Edits to an antibody Fv modelled against a Ramlibacter DUF3135 protein

A helix-borne tryptophan, surrounded by a phenylalanine and many charged residues, marked the site addressed on the target, a DUF3135 domain-containing protein from Ramlibacter. The sequence used may be only one domain of that protein.

Target: MDRMHPDVRARYRVLQQEADFALWRAREGNHEMRSRLQAALRNEGPAPADPELQELRRLEADAEAKYRELRDFLRAEFERVPVA

Starting Fv: VH: QVQLTESGPGLVAPSQSLSITCTVSGFSLTDYAVHWVRQPPGKGLEWLVVIEGGGSTIYNSALKSRLSISKDNSKSQVFLKMNSLQTDDTAMYYCARGALVNYWGQGTTLTVSS VL: DIELTQSPATLSVTPGDSVSLSCRASQSIGINLHWYQQKSHESPRLLIKYAGTLESGIPSRFSGSGSGTDFTLSINSVETEDFGMYFCQQTYDSPFTFGGGTKLEIK

Predicted structure:
Amino acid sequence: MDRMHPDVRARYRVLQQEADFALWRAREGNHEMRSRLQAALRNEGPAPADPELQELRRLEADAEAKYRELRDFLRAEFERVPVA
Amino acid sequence: QVQLTESGPGLVAPSQSLSITCTVSGFSLTDYAVHWVRQPPGKGLEWLVVIEGGGSTIYNSALKSRLSISKDNSKSQVFLKMNSLQTDDTAMYYCARGALVNYWGQGTTLTVSS
Amino acid sequence: DIELTQSPATLSVTPGDSVSLSCRASQSIGINLHWYQQKSHESPRLLIKYAGTLESGIPSRFSGSGSGTDFTLSINSVETEDFGMYFCQQTYDSPFTFGGGTKLEIK
Repeated sequence: MDRMHPDVRARYRVLQQEADFALWRAREGNHEMRSRLQAALRNEGPAPADPELQELRRLEADAEAKYRELRDFLRAEFERVPVA
Repeated sequence: QVQLTESGPGLVAPSQSLSITCTVSGFSLTDYAVHWVRQPPGKGLEWLVVIEGGGSTIYNSALKSRLSISKDNSKSQVFLKMNSLQTDDTAMYYCARGALVNYWGQGTTLTVSS
Repeated sequence: DIELTQSPATLSVTPGDSVSLSCRASQSIGINLHWYQQKSHESPRLLIKYAGTLESGIPSRFSGSGSGTDFTLSINSVETEDFGMYFCQQTYDSPFTFGGGTKLEIK
């Protein structure tokens, strides 16, 4: 990490920000859907519709994909060996 | 009770920097994201940036080179900085707790004029 | 960036009329479309989230529909308090852009 080129470090931070933000979105969506389901069980609003549940799955998949991208970036950077 | 309040300099000369503060109450900045949105006089809304509870940030790419967001969770404050101000940066600046919840500050006006 | 095109720019109506406001996205955004009302000298107020879910405390005369690229905000029997600006916003991908707005005004 400390031996990373500044451009590579900047790229890493962008990927990290995107992954962390995607995870936050998925967690917020999950919380929203659970809250609405509980309200529906109390007859205080409609249950989440199928398109809304599908959107939550998309957010979860996006977060997974972004962390996979971050991991792959780090792996490629650590496997790079200068030719001497 | 959830509240967000913006405060800023009001009037700034071109080429200078903006620094505005969003002070929040009724919720923790570690639990909720805060967005900045601006609105030029008589015009529509422009999304600027978000900082989420864990501190990650996403910027409007058109403004990214001039924008910076940070926060102090213990003071319940979010800070927006914008460099190289021009007259078309004149706008009302709002902080808001996400598009999914109905909590917007009342806004603070920035005028960029010589 | 995802562009949102709102139409018409202005709607002139009489209280009691029913109206529909359009928001069209430049690409599919699923249901990630939200509607706001903004009255003169006020902050925006969330009306509809996720295309069709009414925000708590919003009158039932407001409704939203659509998915993908074409979205509609409907107001059944406009009341005098409903005049003002209406904006759509997408949260599918950053930047989380807004439409240009539709002004609802008295005829």

Every structure, and every gain, loss or lack of change in binding, was a computational estimate rather than a measurement. Numbering is sequential along each chain. Binder residues carry the prefix VH or VL, and all others belong to the target.

In the starting model, VH A33 and VH E52 lay against target W24, while VH V50, VH E52, VH I58 and VL F96 gathered around F21. The backbone of VH T57 hydrogen-bonded to Q17, and those of VL T91 and VL Y92 to R25. Each variant was built on, and compared with, the baseline, meaning the best design up to that point.

1. With VH S56G and VL I31S, the Fv was predicted to bind far more loosely. VH S56 in CDR-H2 had only grazed Q17, D20 and F21, and VL I31 in CDR-L1 had rested on P51. The variant could not be placed reliably on the target, so its contacts were unknown. Losing a nonpolar contact and making a loop more flexible were both plausible costs.

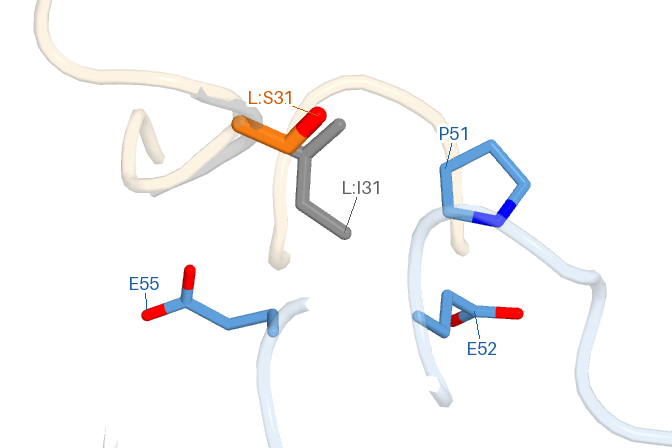
VL I31S near target P51, E52 and E55, overlaid on the baseline pose, with the old side chain gray, the new one orange and target residues blue. These views use one predicted model apiece and draw its polar contacts as dashes; some don't hold up in repeat predictions, and the text doesn't count them.

2. Once VH S56Y, VH T57K and VL F96L were introduced, the Fv became a weaker binder in the model. VH T57 had supplied the backbone bond to Q17, and VL F96 in CDR-L3 an aromatic contact with F21. Leucine might have covered that ring less well, but the pose was too uncertain to single out any edit.

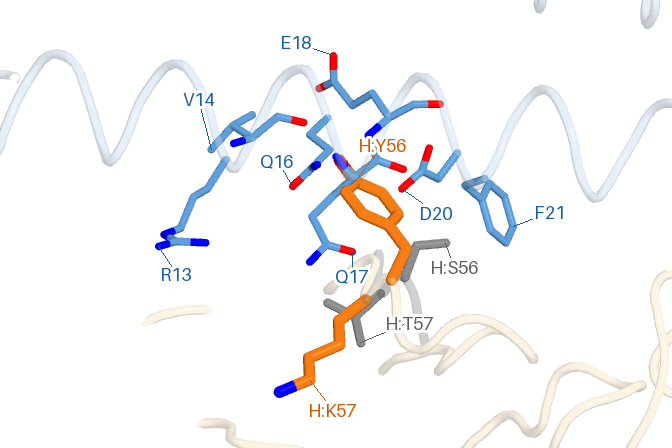
VH S56Y and VH T57K near target Q17, D20 and F21, overlaid on the baseline pose.

3. The predicted effect of VH A99T and VL D93S was to strengthen binding. VH A99 in CDR-H3 had made no lasting contact, whereas threonine hydrogen-bonded to E28 through both backbone and side chain, as suits a hydroxyl beside a carboxylate. VH D31 also gained contact with H31, and VH Y32 with E28 and H31, although VL N32 lost its packing on E55. Neither residue at VL 93 engaged the target steadily, but removing a negative charge may have helped near this acidic site. The variant became the baseline.

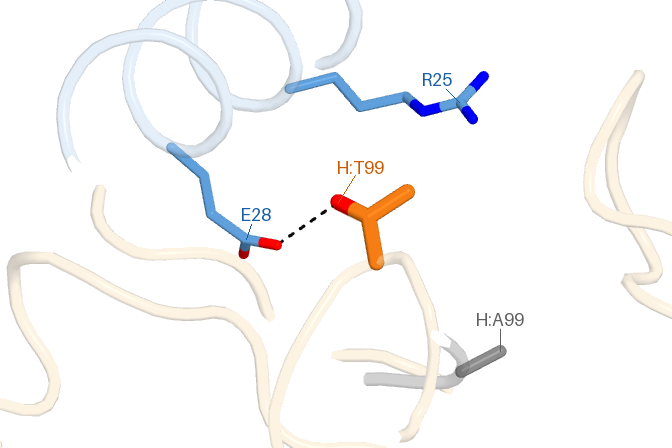
VH A99T with target R25 and E28, with the earlier binder overlaid on the new pose.

4. Carrying VH E52N and VL N32P, the Fv was expected to bind more tightly. VH N52 in CDR-H2 kept the glutamate's contacts with F21 and W24 without its charge, a likely advantage near D20. VL P32 in CDR-L1 traded a hydrogen bond to E55 for packing against it and may have stiffened the loop. New hydrogen bonds joined VH S56 to D20 and the VL Y92 backbone to R58. Both edits were carried forward.

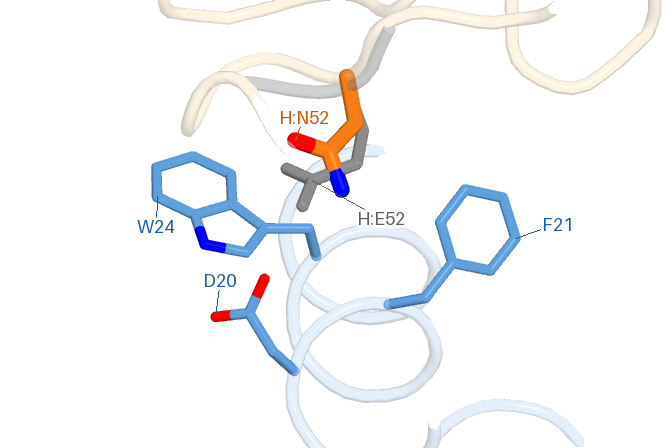
VH E52N with target D20, F21 and W24.

5. After VH I58L, VH T99V and VL T91V, modelled binding was weaker. VH L58 still met F21 and also reached Q17, and VL V91 preserved the backbone bond to R25. VH V99, however, lost both hydrogen bonds to E28 and merely brushed R25. Valine has the shape of threonine without the hydroxyl, so that missing polar group was the likeliest cause.

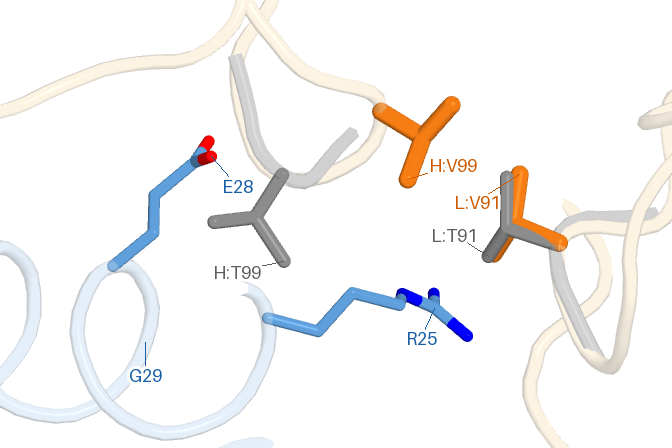
VH T99V and VL T91V with target R25, E28 and G29.

6. VH G54F with VH G98R lowered predicted affinity sharply. Both glycines had been peripheral, VH G54 in CDR-H2 beside W24 and VH G98 in CDR-H3 beside E28. The phenylalanine spread across D20, L23, W24 and R27, while the arginine found no steady partner. VH T99 and VH L100 gained packing, but VH Y32 lost its hydrogen bond and packing with E32, and VH S56 its bond to D20. The added surface apparently did not repay the disturbed polar contacts.

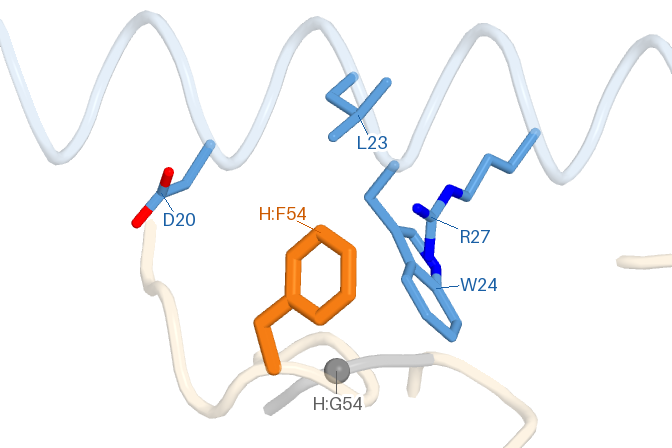
VH G54F with target D20, L23, W24 and R27.

7. With VH S56Y, VL I31A and VL F96M, the Fv was computed to bind much more loosely. The replaced residues had hydrogen-bonded to D20, touched P51, and packed against F21 and R25, respectively. No dependable pose emerged. Tyrosine may have been too bulky at VH 56, and both VL edits reduced side chains that had made contact.

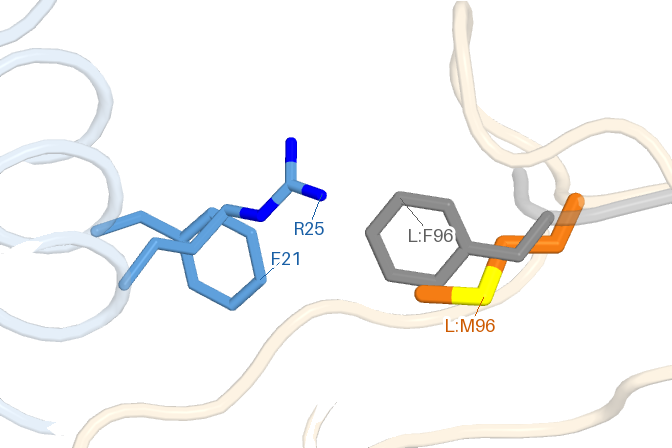
VL F96M near target F21 and R25, overlaid on the baseline pose.

8. Once VH S56I, VH T99N and VL T91G were in place, the Fv became a tighter binder by prediction. VH I56 exchanged the hydrogen bond to D20 for packing on D20, F21 and W24, a good match of branched hydrocarbon to aromatic rings, while VH N52 lost touch with F21. VH N99 gave up the side-chain bond to E28 but kept the backbone one, bonded to the R25 backbone and packed on both residues. VL G91 retained its bond to R25, which needed no side chain. The three were adopted together as the baseline, their separate contributions unresolved.

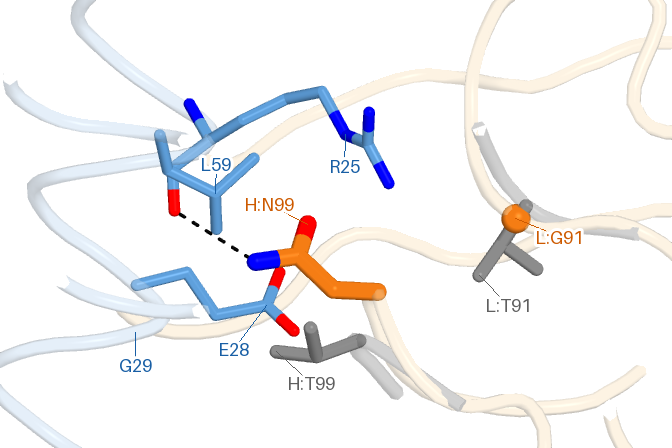
VH T99N and VL T91G with target R25, E28, G29 and L59.

9. What VH D31E, VH Y32W and VL K49R did to predicted binding was weaken it. In CDR-H1, VH E31 contacted H31 only faintly, and VH W32 still covered E28, H31 and E32 but lacked the tyrosine's hydrogen bond to E32. The framework residue VL R49, like the lysine, paired with E52 and lay near the like charge of R36. It also formed a salt bridge with E32, while VH R97 lost its own. Rearrangement around E32 was thus a plausible cause.

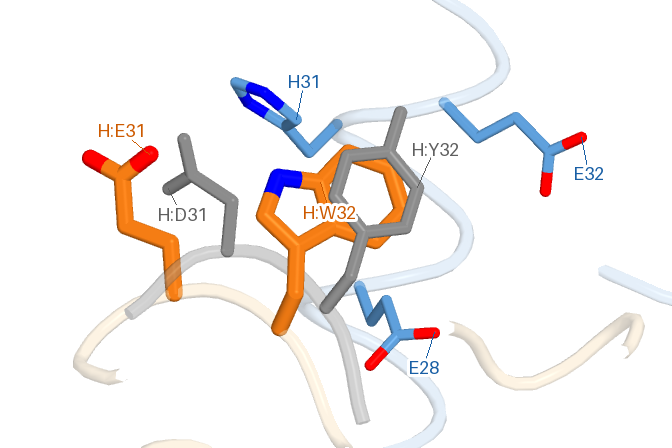
VH Y32W and VH D31E with target E28, H31 and E32.

10. With VH D31I and VH G54S, the Fv was predicted to bind about as well as the baseline. Isoleucine lay against H31 as aspartate had, suggesting that this contact needed no charge. VH S54 made fuller contact with W24, VH N52 regained F21 and VH I56 reached Q17. These additions brought no evident benefit, and the baseline was retained.

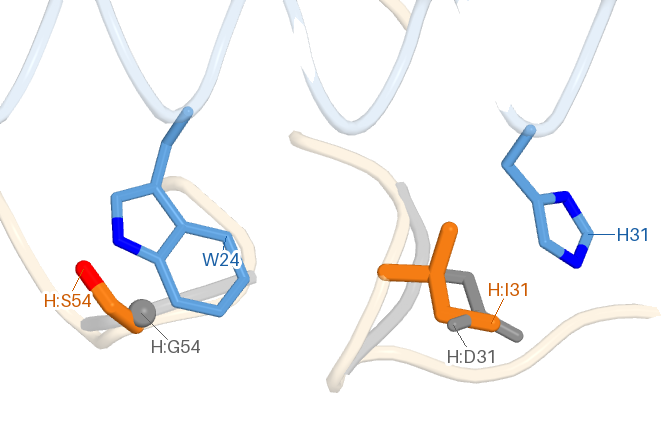
VH D31I and VH G54S with target W24 and H31.

11. Once VH N99H and VL P32D were introduced, the modelled Fv became a far weaker binder. VH H99 kept the backbone bond to E28 and packed on E28 and G29, but lost the asparagine's hold on R25. VL D32 formed a salt bridge with R58, yet put a negative charge beside E55, where proline had packed. Either that repulsion or the lost R25 bond could have contributed.

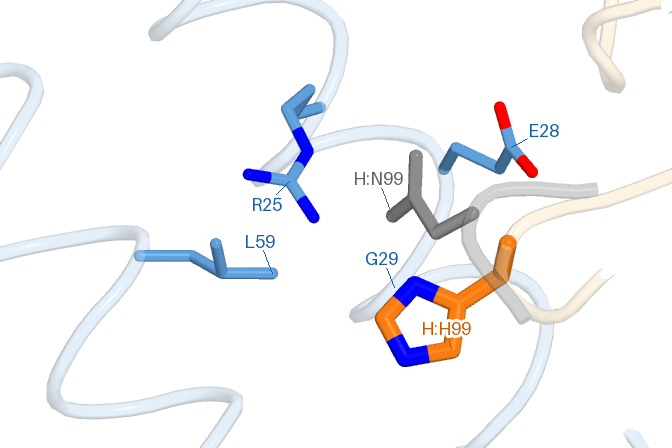
VH N99H with target R25, E28, G29 and L59.

12. The computed effect of VH G53W and VL K49A was to weaken binding greatly. VH G53 in CDR-H2 had sat at the edge of W24, and VL K49 had formed the salt bridge with E52. The model could not settle on a pose. Tryptophan may have crowded the target helix, and alanine could not have kept the ion pair.

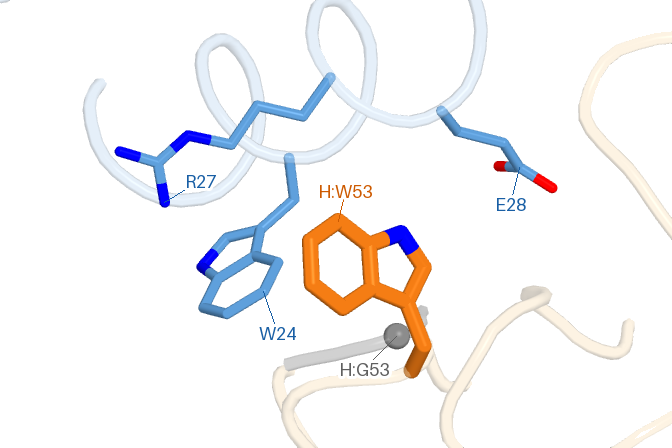
VH G53W near target W24, R27 and E28.

13. Bearing VH D31N and VH G53T, the Fv was expected to bind far less tightly. VH T53 packed on and hydrogen-bonded to W24, and VH A33, VH N52 and VL I31 each gained a contact. However, VH N31 no longer held H31, and VH Y32 lost its packing on E28 and H31 and its bond to E32. A side chain at VH 53 may have shifted CDR-H1 off the helix, though neither edit was tested alone.

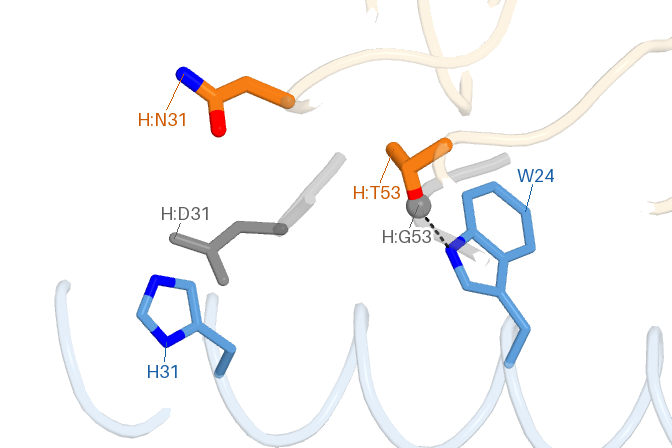
VH G53T and VH D31N with target W24 and H31.

14. After VH T57Y, VH R97D and VH G98A, predicted binding was much weaker. VH T57 had bonded to Q17 through its backbone, VH R97 in CDR-H3 had paired with E32, and VH G98 had skimmed E28. No trustworthy pose was obtained. Reversing a charge opposite E32 was the most obvious chemical liability.

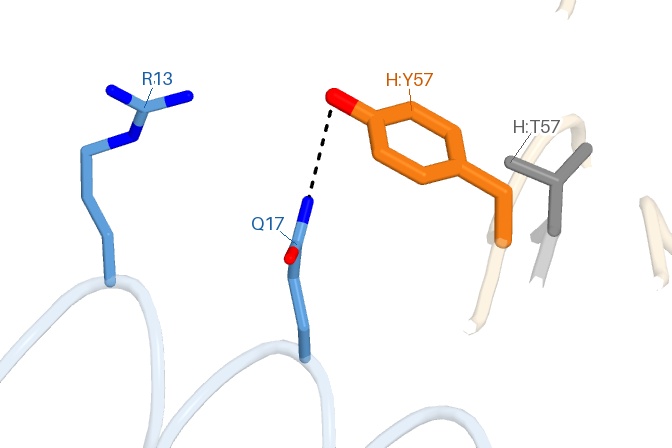
VH T57Y near target R13 and Q17.

15. VH G54S with VH G98D greatly reduced modelled affinity. Both new residues only grazed W24. VH A33 gained packing there, but VH D31 lost H31, and VH Y32 lost E28 and H31. Because VH G54S had been tolerated in variant 10, suspicion fell on the aspartate, which put bulk and negative charge at a position that had bordered E28.

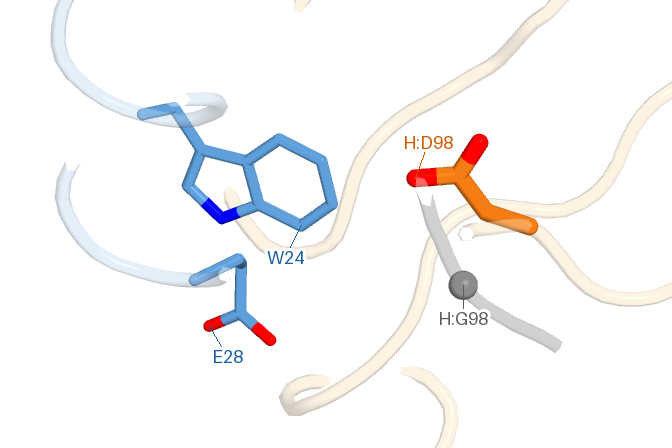
VH G98D with target W24 and E28.

16. With VH Y32L and VH N52L, the Fv was predicted to bind far more loosely. VH Y32 had spanned E28, H31 and E32, and VH N52 had rested on W24. The variant's pose was unreliable, leaving the cause open, but leucine offered neither the tyrosine's broad ring nor its hydroxyl for E32.

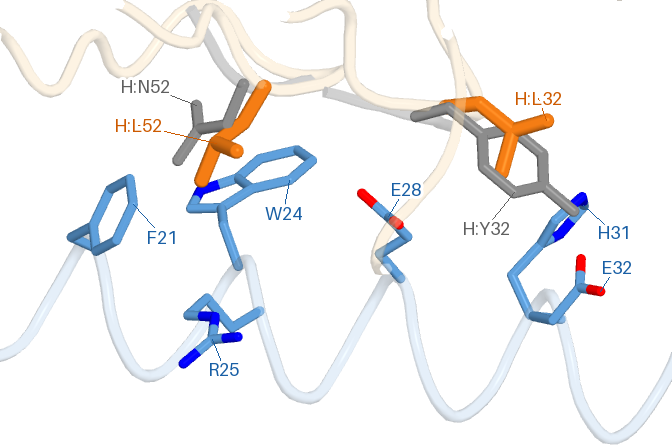
VH Y32L and VH N52L near target W24, E28, H31 and E32, overlaid on the baseline pose.

17. Once VH D31Q and VL S56L were introduced, the Fv became neither a clearly tighter nor a clearly weaker binder in the model. Glutamine preserved the contact with H31. In CDR-L2, leucine packed on P46, which serine had scarcely reached, but this loop contact seemed to add little. Neither edit was kept.

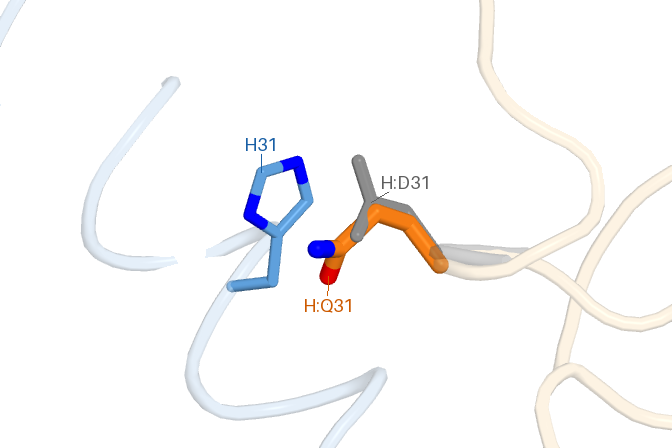
VH D31Q with target H31.

18. What VH G54D and VH G98T did to computed binding was weaken it. VH D54 lay against W24, VH I56 gained Q17, and VH T98 remained marginal to E28. The neighbouring VH N99 lost its packing on R25 and its hydrogen bonds to both R25 and E28. This suggested that glycine at VH 98 allowed CDR-H3 to take its binding shape, although the added charge at VH 54 could also have mattered.

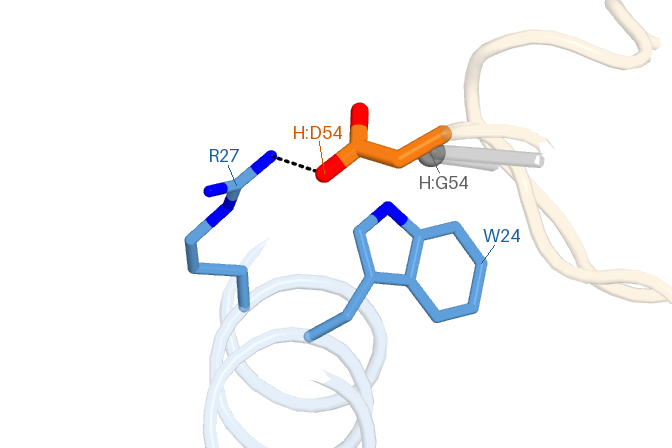
VH G54D with target W24 and R27.

The best design overall was variant 8, which differed from the start by VH E52N, VH S56I, VH A99N, VL N32P, VL T91G and VL D93S. Its interface was modelled with confidence, and its predicted binding was far stronger than that of the starting Fv.

Final Fv: VH: QVQLTESGPGLVAPSQSLSITCTVSGFSLTDYAVHWVRQPPGKGLEWLVVINGGGITIYNSALKSRLSISKDNSKSQVFLKMNSLQTDDTAMYYCARGNLVNYWGQGTTLTVSS VL: DIELTQSPATLSVTPGDSVSLSCRASQSIGIPLHWYQQKSHESPRLLIKYAGTLESGIPSRFSGSGSGTDFTLSINSVETEDFGMYFCQQGYSSPFTFGGGTKLEIK

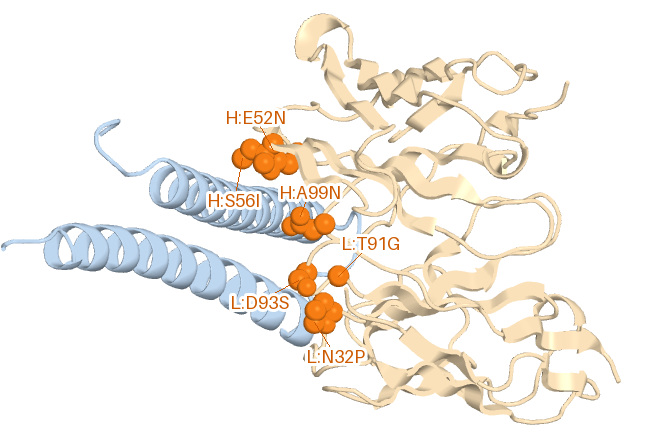
The final complex, with the target pale blue, the binder pale orange and side chains that differ from the start as orange spheres.

For this target, the predictions favored a binder that matched an aromatic patch and the charged residues beyond it. F21 and W24 were best served by nonpolar side chains at VH 50, VH 56 (isoleucine), VH 58 and VL 96 (phenylalanine), with a neutral asparagine at VH 52. R25 and E28 called for a compact hydrogen-bonding residue at VH 99, asparagine in the best design, supported by backbone bonds from VH 33, VL 91 and VL 92. The acidic residues favored tyrosine at VH 32 and arginine at VH 97 for E32, lysine at VL 49 for E52, and proline at VL 32 against E55, with isoleucine at VL 31 covering P51.

The predictions disfavored replacing the glycines at VH 53 and VH 98, placing tyrosine at VH 56, and adding negative charge near E28, E32 or E55. These preferences were inferred from combined edits. VH 31 accepted isoleucine or glutamine, and VH 54 serine, but extra contacts around W24 did not pay when VH Y32 or VH N99 lost its grip on the target helix.